The binder covered a mixed surface on the Fe2+/Zn2+ uptake regulation protein from Saccharibacillus: a helical face bearing nonpolar and aromatic side chains, bordered by basic and acidic groups.

Target sequence: MISVEEQLKSMKQQMISKGYKSTIQREATMRVLLEHERDHMSAEDVYMRVKTRFPEIGLATVYRTLELLTELHLVEKMNFGDGVARFDLRSEDHEHMHHHMICSICGEVEEIQDDWLSELEQRVKREYGFNVSDHRLDFIGTFSSCKHGDCHRHRENAS

Starting binder, a 65-residue minibinder: GEPEIPFEEMSPADHQAGVDLVLEEIKRRGITDDDLIDRIFENVFEKGVPLNRAALVRRLDRFLQ

Here is the predicted structure of the unmutated complex.
Amino acid sequence: MISVEEQLKSMKQQMISKGYKSTIQREATMRVLLEHERDHMSAEDVYMRVKTRFPEIGLATVYRTLELLTELHLVEKMNFGDGVARFDLRSEDHEHMHHHMICSICGEVEEIQDDWLSELEQRVKREYGFNVSDHRLDFIGTFSSCKHGDCHRHRENAS
Amino acid sequence: GEPEIPFEEMSPADHQAGVDLVLEEIKRRGITDDDLIDRIFENVFEKGVPLNRAALVRRLDRFLQ
């Protein structure tokens, strides 16, 4: 397991190796992404958190950094159908971005930790001769606790 | 004219469109210097997002002069 500080150092080195400087503002943005891994934050979500530590930072600067990190393949830029881009760290290894639940009222995204499509992919390969290189499964709906567009944190309905 | 809507008062779609527009123009002009691109972002968005290419070109030309 690589610590947040080690990951930050690695990201900074990758930026520098490609000819980009690692400013304090860029480091702050990268740290927010590392501290909120898999939170599927919009640029505005990232900005609000960076602004807590760096009140003078502009939203445009955060957008610039996120676009740069996406270009460098350190961050993945996603759209879950609500027209708002979301940003997560790109994992070097595995099991990310497989399945999501997306609330159609508030746009909240929650990740399903299991890969439910592994057997289906094997069936596709076997029955259609198609080698699946990637998949994504998104469920669009509403959480049982979400009402009137006021949907922050969801709980599974235990009934 | 040139509307001056503060960056923070614009929709996320307007933000992204403005960012895309600036990046496209930077690429078209062959600008690759990281420090310069940062300064362009800071300067161009200071008065809000340029919502059309003519406004962007005017701001960028003035800044790069």
């Amino acid at each position: 397991m690589i610590s947040v500080e080690e990951q930050l150092k690695s990201m900074k080195q990758q930026m520098i190796s490609k000819g980009y400087k690692s400013t304090i503002q860029r480091e702050a943005t990268m740290r927010v992404l590392l501290e909120h891994e898999r939170d599927h934050m919009s640029a505005e979500d990232v900005y609000m958190r960076v602004k807590t530590r760096f009140p003078e930072i502009g939203l445009a600067t955060v957008y610039r950094t996120l676009e740069l990190l996406t270009e460098l393949h350190l961050v993945e830029k996603m759209n879950f159908g609500d027209g708002v881009a979301r940003f997560d760290l790109r994992s070097e290894d595995h099991e990310h971005m497989h399945h999501h639940m997306i609330c159609s009222i508030c746009g909240e995204v929650e990740e399903i930790q299991d890969d439910w499509l592994s057997e289906l992919e094997q069936r596709v390969k076997r029955e259609y001769g198609f080698n699946v290189s990637d998949h994504r499964l998104d469920f669009i709906g509403t959480f049982s606790s979400c009402k009137h567009g006021d949907c922050h944190r969801h709980r599974e309905n235990a009934s | 004219g040139e509307p001056e809507i503060p960056f923070e008062e614009m929709s996320p779609a307007d933000h992204q469109a403005g960012v895309d527009l600036v990046l496209e123009e930077i690429k078209r002009r062959g600008i690759t210097d990281d420090d310069l691109i940062d300064r362009i972002f800071e300067n161009v968005f200071e008065k809000g997002v340029p919502l059309n290419r003519a406004a962007l070109v005017r701001r960028l030309d003035r800044f790069l002069q």

The binder's first helix lay along target Glu44, Tyr63 and Glu67. Its second crossed target Ala60 and reached the basic Lys21, Arg26 and Arg64. Below, residues belong to the binder unless assigned to the target. All structures and binding effects are model predictions, and experiments might show otherwise.

## Variant 1: Positions 34, 35, 42 and 45

With aspartates 34 and 35 to proline, glutamate 42 to serine and phenylalanine 45 to glutamine, the binder was predicted to bind far less tightly. No reliable placement emerged. Asp34 had formed salt bridges with target Arg26 and Arg64, and Asp35 with target Lys21, while Phe45 had covered target Ala60. Lost charge, helix strain from proline and lost nonpolar contact could all have contributed.

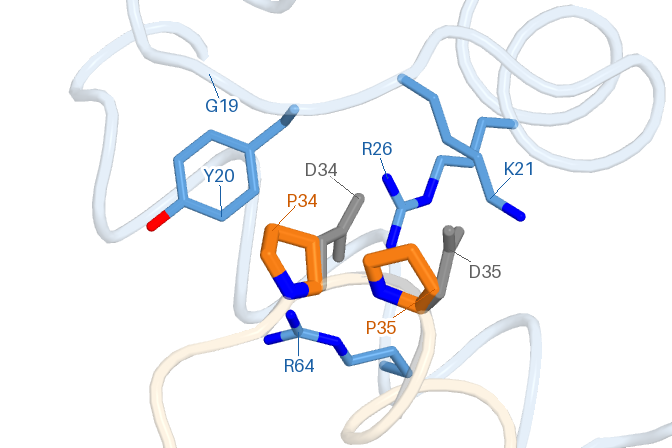
Prolines 34 and 35 laid onto the earlier pose near target Lys21, Arg26 and Arg64, with old side chains gray, new ones orange and target residues blue. Dashes in these pictures mark polar contacts in a single prediction; the text follows the consensus of the predictions, so the two can differ.

## Variant 2: Positions 7, 12, 45 and 46

The variant combining phenylalanine 7 to valine, proline 12 to glutamate, phenylalanine 45 to leucine and glutamate 46 to aspartate was a stronger binder in the model. Where Pro12 had simply rested against target Glu44, Glu12 hydrogen-bonded to that residue's backbone and to target Ser42, despite the neighboring negative charge. Leu45 touched target Ala60 and Tyr63, and Asp46 gained a hydrogen bond to the target's Ala60 backbone. Val7 gave up phenylalanine's contacts with target Leu59 and Ala60. No edit could be credited alone, and all four entered the current lead.

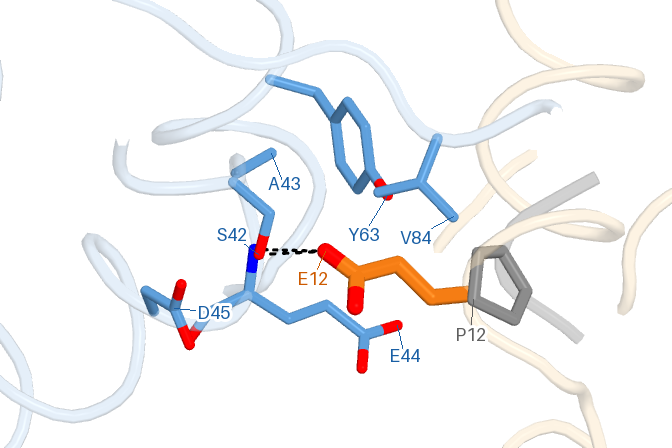
Proline 12 to glutamate, beside target Ser42, Glu44 and Val84.

## Variant 3: Position 45

For leucine 45 to alanine, the predicted binding verdict was strongly unfavorable. Leucine had lain against target Ala60 and Tyr63, whereas alanine only grazed the former. Hydrogen bonds from Glu12 and His15 to target Glu44 also disappeared. A methyl group was probably too short to cover this nonpolar patch.

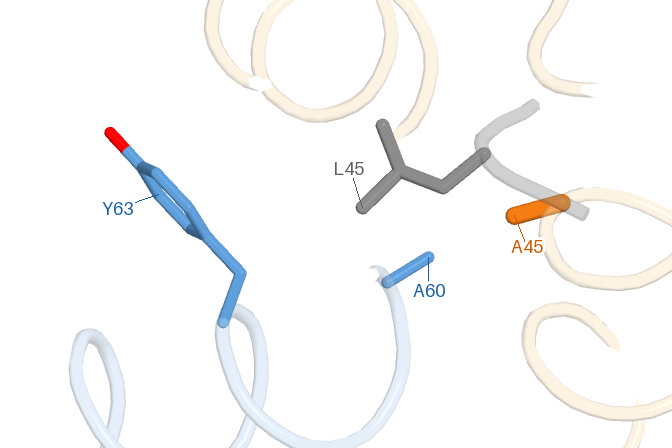
Leucine 45 to alanine, with target Ala60 and Tyr63.

## Variant 4: Positions 16, 19, 34 and 38

With glutamine 16 to asparagine, valine 19 to alanine, aspartate 34 to leucine and aspartate 38 to tyrosine, predicted binding was much weaker, and the binder's position became uncertain. Both aspartates had paired with target Arg26 and Arg64, which uncharged replacements could not do. Shortening Val19, which had met target Tyr63 and Glu67, or Gln16, beside target Ala85, may have added to the loss.

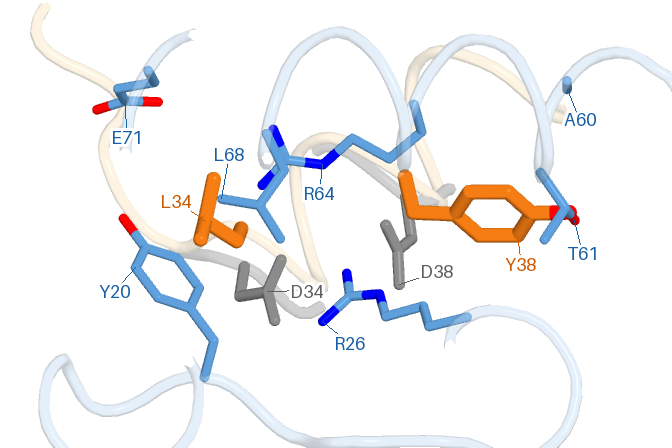
Aspartate 34 to leucine and aspartate 38 to tyrosine, laid onto the earlier pose near target Tyr20, Arg26 and Arg64.

## Variant 5: Position 41

The phenylalanine 41 to tyrosine variant, modelled with the target, was a far weaker binder. Both rings sat against target Tyr63 and Arg64, so the contacts did not explain the drop. One possibility was that the added hydroxyl lost its water without finding a partner.

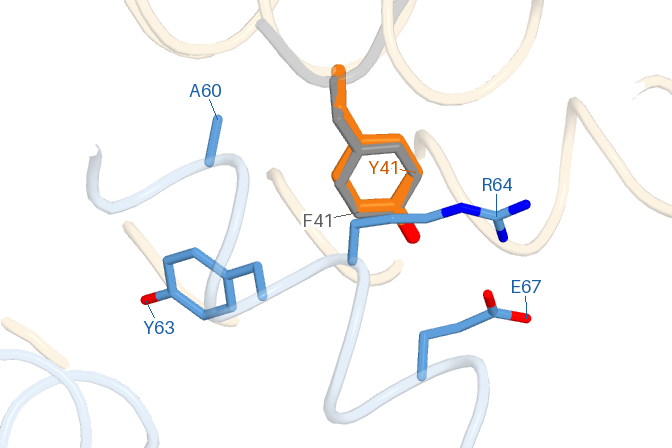
Phenylalanine 41 to tyrosine, beside target Tyr63 and Arg64.

## Variant 6: Position 37

Looking at isoleucine 37 to phenylalanine, the computed verdict was markedly unfavorable. Old and new side chains both leaned on target Arg64, leaving no obvious cause. The larger ring may have crowded an arginine that also served Asp34 and Asp38.

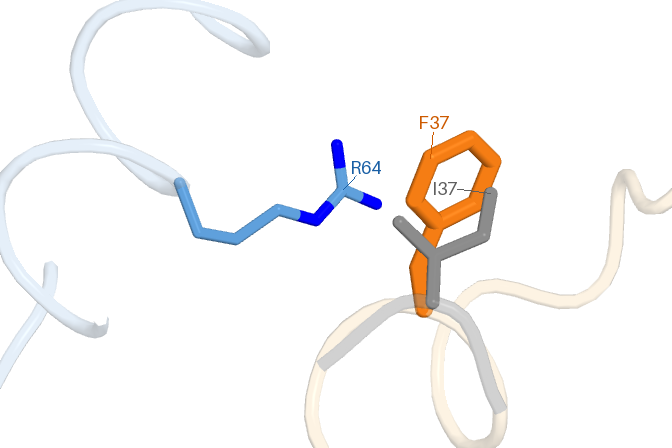
Isoleucine 37 to phenylalanine, next to target Arg64.

## Variant 7: Positions 12 and 45

With glutamate 12 to proline and leucine 45 to lysine, the binder was expected to bind far less tightly, and no dependable pose was found. Proline could not reproduce the hydrogen bonds to target Ser42 and Glu44, although the starting design had docked with it. Lysine introduced a charge where leucine had covered target Ala60 and Tyr63, a plausible further cost.

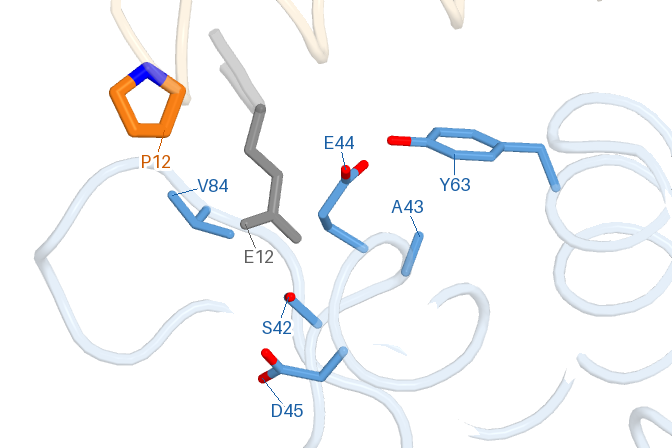
Glutamate 12 to proline, near target Ser42, Glu44 and Val84.

## Variant 8: Positions 12, 19, 20 and 42

The variant carrying glutamate 12 to arginine, valine 19 to glutamate, aspartate 20 to leucine and glutamate 42 to glutamine was a much weaker binder in the model. The pose shifted. Arg12 kept the bond to target Ser42 and paired with target Asp45, but approached the like-charged target Arg86. Glu19 hydrogen-bonded to target Tyr63 while bringing negative charge near target Glu44, and Leu20 forfeited a salt bridge to target Lys77. Repulsion may have outweighed the new attractions.

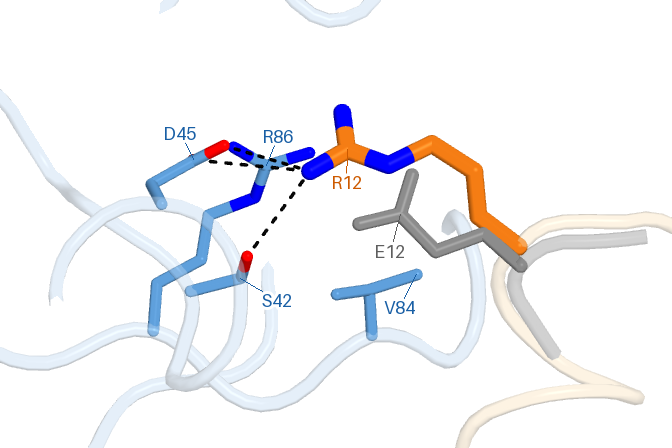
Glutamate 12 to arginine near target Ser42, Asp45 and Arg86, with the old binder laid onto the new pose.

## Variant 9: Position 12

For glutamate 12 to serine, the predicted verdict was unfavorable. Serine hydrogen-bonded to target Glu44 and still touched target Val84, but lost the bond to target Ser42. Removing the like-charge pairing with target Glu44 evidently did not compensate, suggesting that glutamate's reach was worth its electrostatic cost.

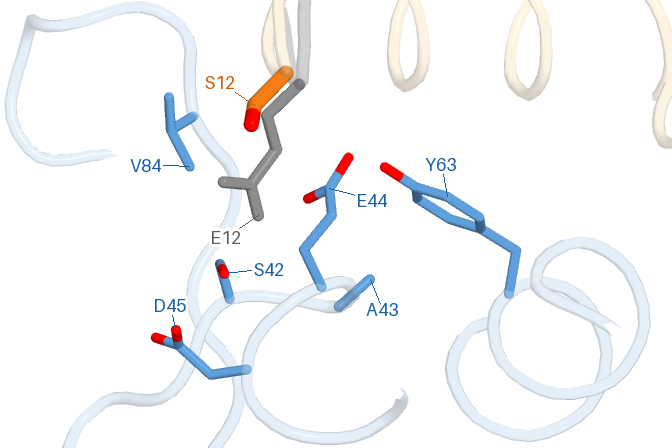
Glutamate 12 to serine, with target Ser42, Glu44 and Val84.

## Variant 10: Positions 15 and 18

With histidine 15 to glutamine and glycine 18 to methionine, the binder was predicted to bind more tightly. His15 had hydrogen-bonded to target Glu44, and Gln15, whose flexible amide can both donate and accept, bonded to target Tyr63 as well. Position 18 made no lasting target contact before or after, though methionine may have steadied the helix. Either edit could have helped, and both joined the current lead.

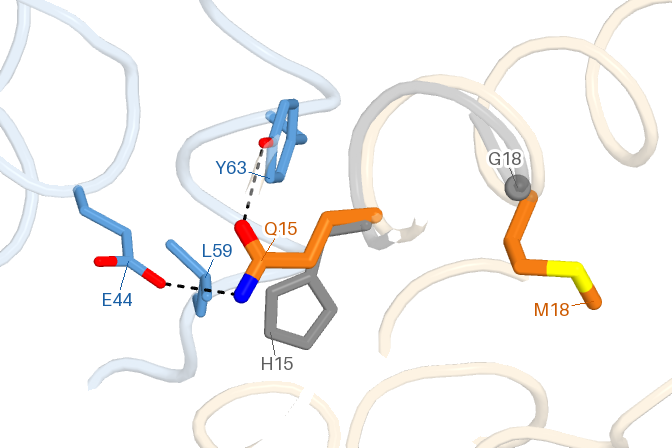
Histidine 15 to glutamine and glycine 18 to methionine, with target Glu44, Leu59 and Tyr63.

## Variant 11: Positions 19 and 42

The variant with valine 19 to isoleucine and glutamate 42 to threonine was a weaker binder as modelled. Val19 had touched target Tyr63 and Glu67, while Ile19 met target Ala60 and Tyr63. Hydrogen bonds from Gln15 to target Tyr63 and from Gln16 to target Glu67 vanished, perhaps because the extra bulk nudged the helix. Position 42 remained peripheral.

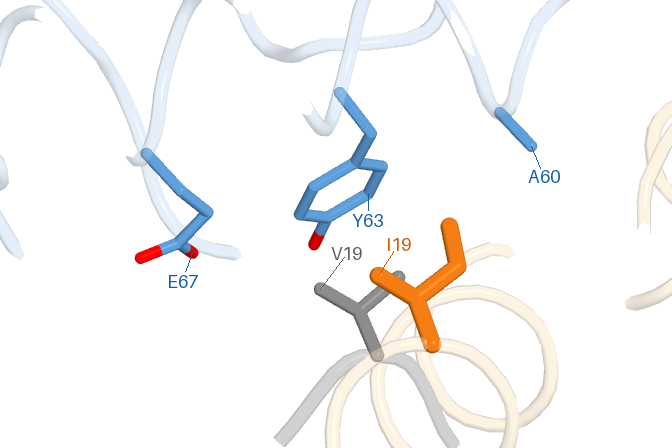
Valine 19 to isoleucine, among target Ala60, Tyr63 and Glu67.

## Variant 12: Position 37

Looking at isoleucine 37 to glycine, the computed verdict was neutral. Contact with target Arg64 nearly disappeared, but Asp34 gained links to target Lys21 and a backbone hydrogen bond to target Arg64, possibly compensating. The site seemed to tolerate lost bulk better than added bulk. The current lead kept isoleucine.

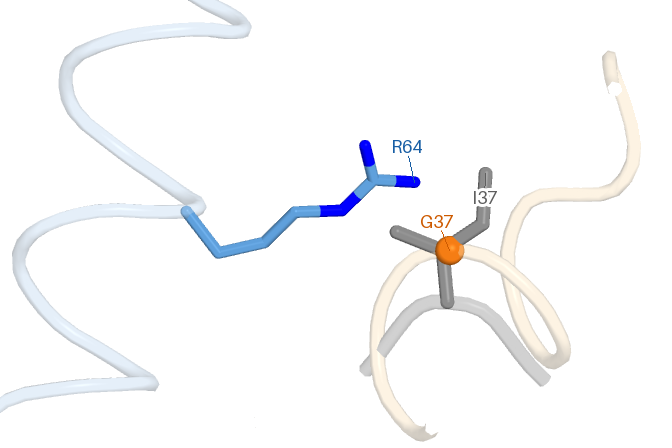
Isoleucine 37 to glycine, beside target Arg64.

## Variant 13: Positions 15 and 35

With glutamine 15 to asparagine and aspartate 35 to glutamate, the binder was expected to bind about as tightly. The shorter amide held its hydrogen bond to target Glu44 but not to target Tyr63, suggesting that the latter was dispensable here. Glu35 preserved the salt bridge to target Lys21. Neither edit was retained.

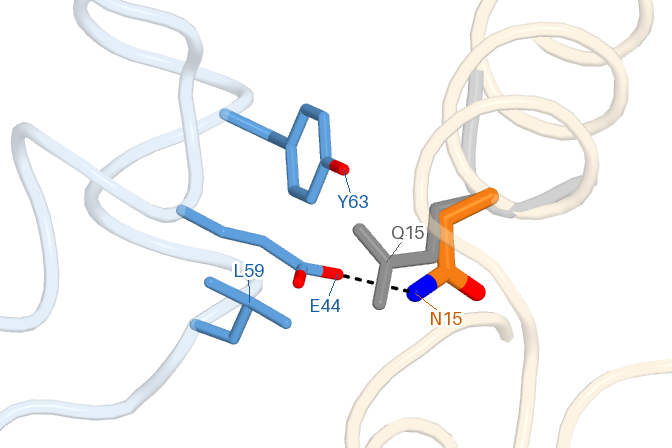
Glutamine 15 to asparagine, near target Glu44 and Tyr63.

## Variant 14: Positions 12 and 20

The variant pairing glutamate 12 to isoleucine with aspartate 20 to glutamate was a far weaker binder in the model. Ile12 touched target Glu44 but could not hydrogen-bond to target Ser42. Glu20, unlike the aspartate near target Glu67, had no consistent partner. The pose moved and Gln16 lost its bond to target Glu67, possibly because the helix had lost a polar anchor.

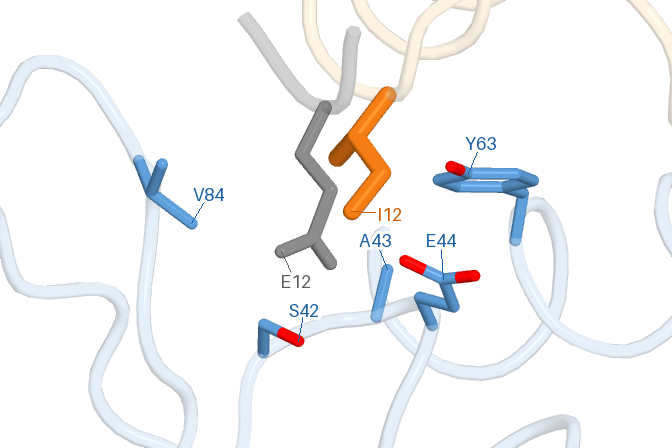
Glutamate 12 to isoleucine, with target Ser42, Glu44 and Val84.

## Variant 15: Positions 20 and 42

For aspartate 20 to glutamine and glutamate 42 to alanine, the predicted verdict was neutral. Gln20 replaced a like-charge approach to target Glu67 with a hydrogen bond, and position 42 still only brushed target Thr61. The better pairing brought no net gain, perhaps because water already screened the repulsion. The current lead was unchanged.

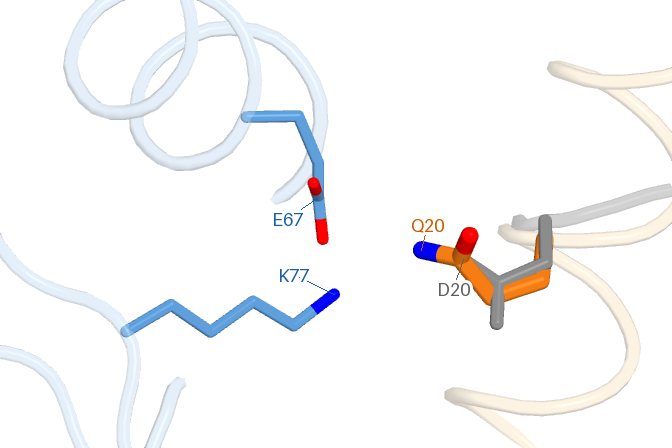
Aspartate 20 to glutamine, near target Glu67 and Lys77.

## Variant 16: Positions 13 and 38

With alanine 13 to isoleucine and aspartate 38 to proline, predicted binding was much weaker. Ile13 merely skimmed the target loop around Gly83. Pro38 surrendered aspartate's salt bridges to target Arg26 and Arg64, and Asp34 also lost target Arg64. Removing the charge and placing proline within a helix seemed the likelier cause, although the edits were not separated.

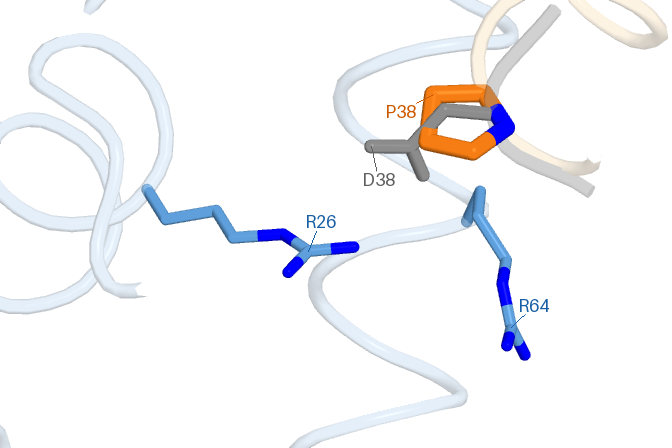
Aspartate 38 to proline, beside target Arg26 and Arg64.

## Variant 17: Positions 19 and 41

The variant with valine 19 to isoleucine and phenylalanine 41 to leucine was a weaker binder as modelled. Leu41 kept phenylalanine's contacts with target Ala60 and Arg64. Ile19 again left target Glu67, and Gln15 and Gln16 again lost their hydrogen bonds to target Tyr63 and Glu67. The recurrence implicated isoleucine without clearing leucine.

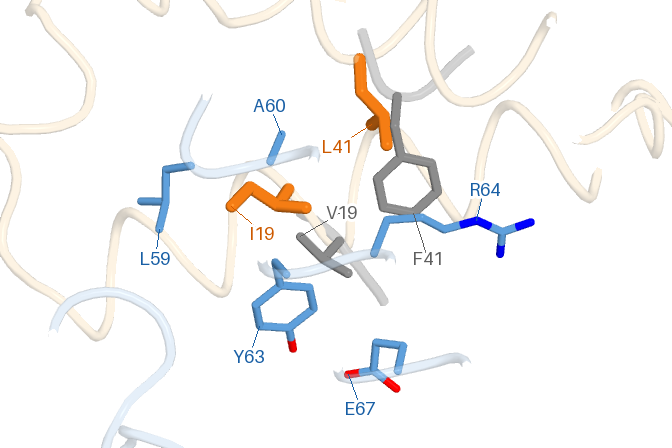
Valine 19 to isoleucine and phenylalanine 41 to leucine, with target Ala60, Tyr63, Arg64 and Glu67.

## Variant 18: Positions 12 and 20

Looking at glutamate 12 to asparagine and aspartate 20 to glutamate, the computed verdict was unfavorable. Asn12 kept contact with target Val84 but lost target Ser42 and Glu44. Glu20 formed a salt bridge to target Lys77, apparently too little to offset the changes around the shorter side chain at position 12.

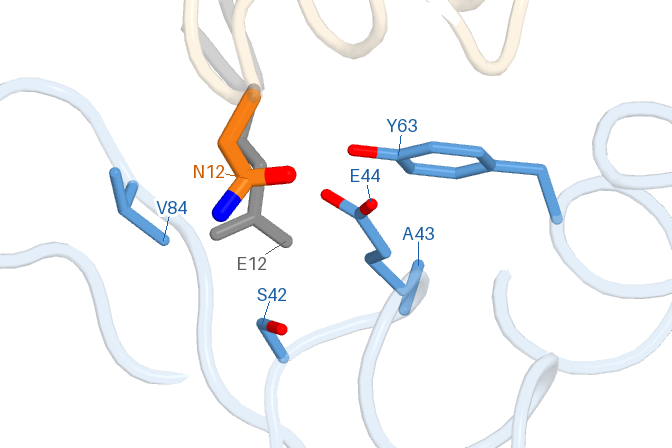
Glutamate 12 to asparagine, near target Ser42, Glu44 and Val84.

## Variant 19: Position 7

With valine 7 to phenylalanine, the binder was predicted to bind more tightly. Valine had reached only target Leu59, whereas the ring extended from its loop across target Leu59, Ala60 and Tyr63, presumably burying more nonpolar surface. This restored the starting residue and suggested that variant 2 had gained despite its valine. The edit entered the current lead.

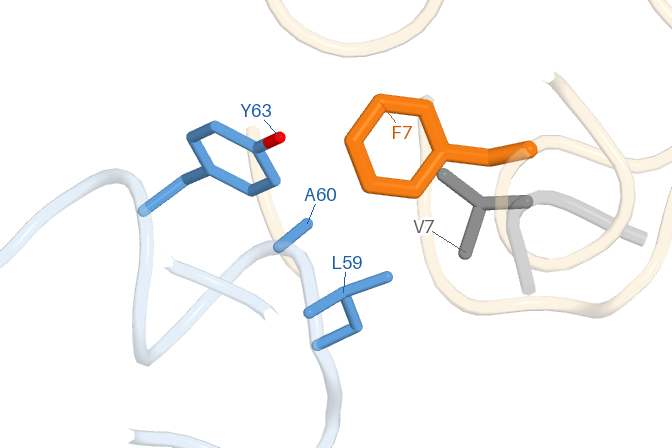
Valine 7 to phenylalanine, against target Leu59, Ala60 and Tyr63.

## What the predictions favored

Variant 19 was the best design overall, with a confidently modelled interface and far stronger predicted binding than the start. It differed from the start by Glu12, Gln15, Met18, Leu45 and Asp46.

Final sequence: GEPEIPFEEMSEADQQAMVDLVLEEIKRRGITDDDLIDRIFENVLDKGVPLNRAALVRRLDRFLQ

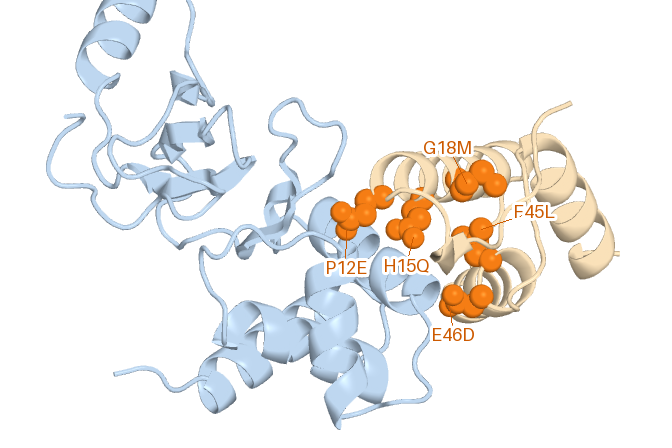
The whole final complex, with the target pale blue, the binder pale orange and side chains differing from the start as orange spheres.

The predictions favored well-fitted nonpolar side chains over target Leu59, Ala60 and Tyr63: phenylalanine at positions 7 and 41, leucine at 45 and valine at 19. Beside this patch, they favored acids at 34, 35 and 38 facing target Lys21, Arg26 and Arg64, although that evidence came from combined edits. Glutamate at 12 suited target Ser42, an amide at 15 suited target Glu44, and the leading designs kept Gln16 by target Glu67 and Asp46 by the target's Ala60 backbone. Positions 20 and 42 appeared to allow some freedom.

The changes to avoid, on these predictions, were shrinking Leu45 to alanine, adding a hydroxyl to Phe41, placing a large ring at 37 and replacing Glu12. Less certainly, they included enlarging Val19 and exchanging the second helix's aspartates for proline or other uncharged residues.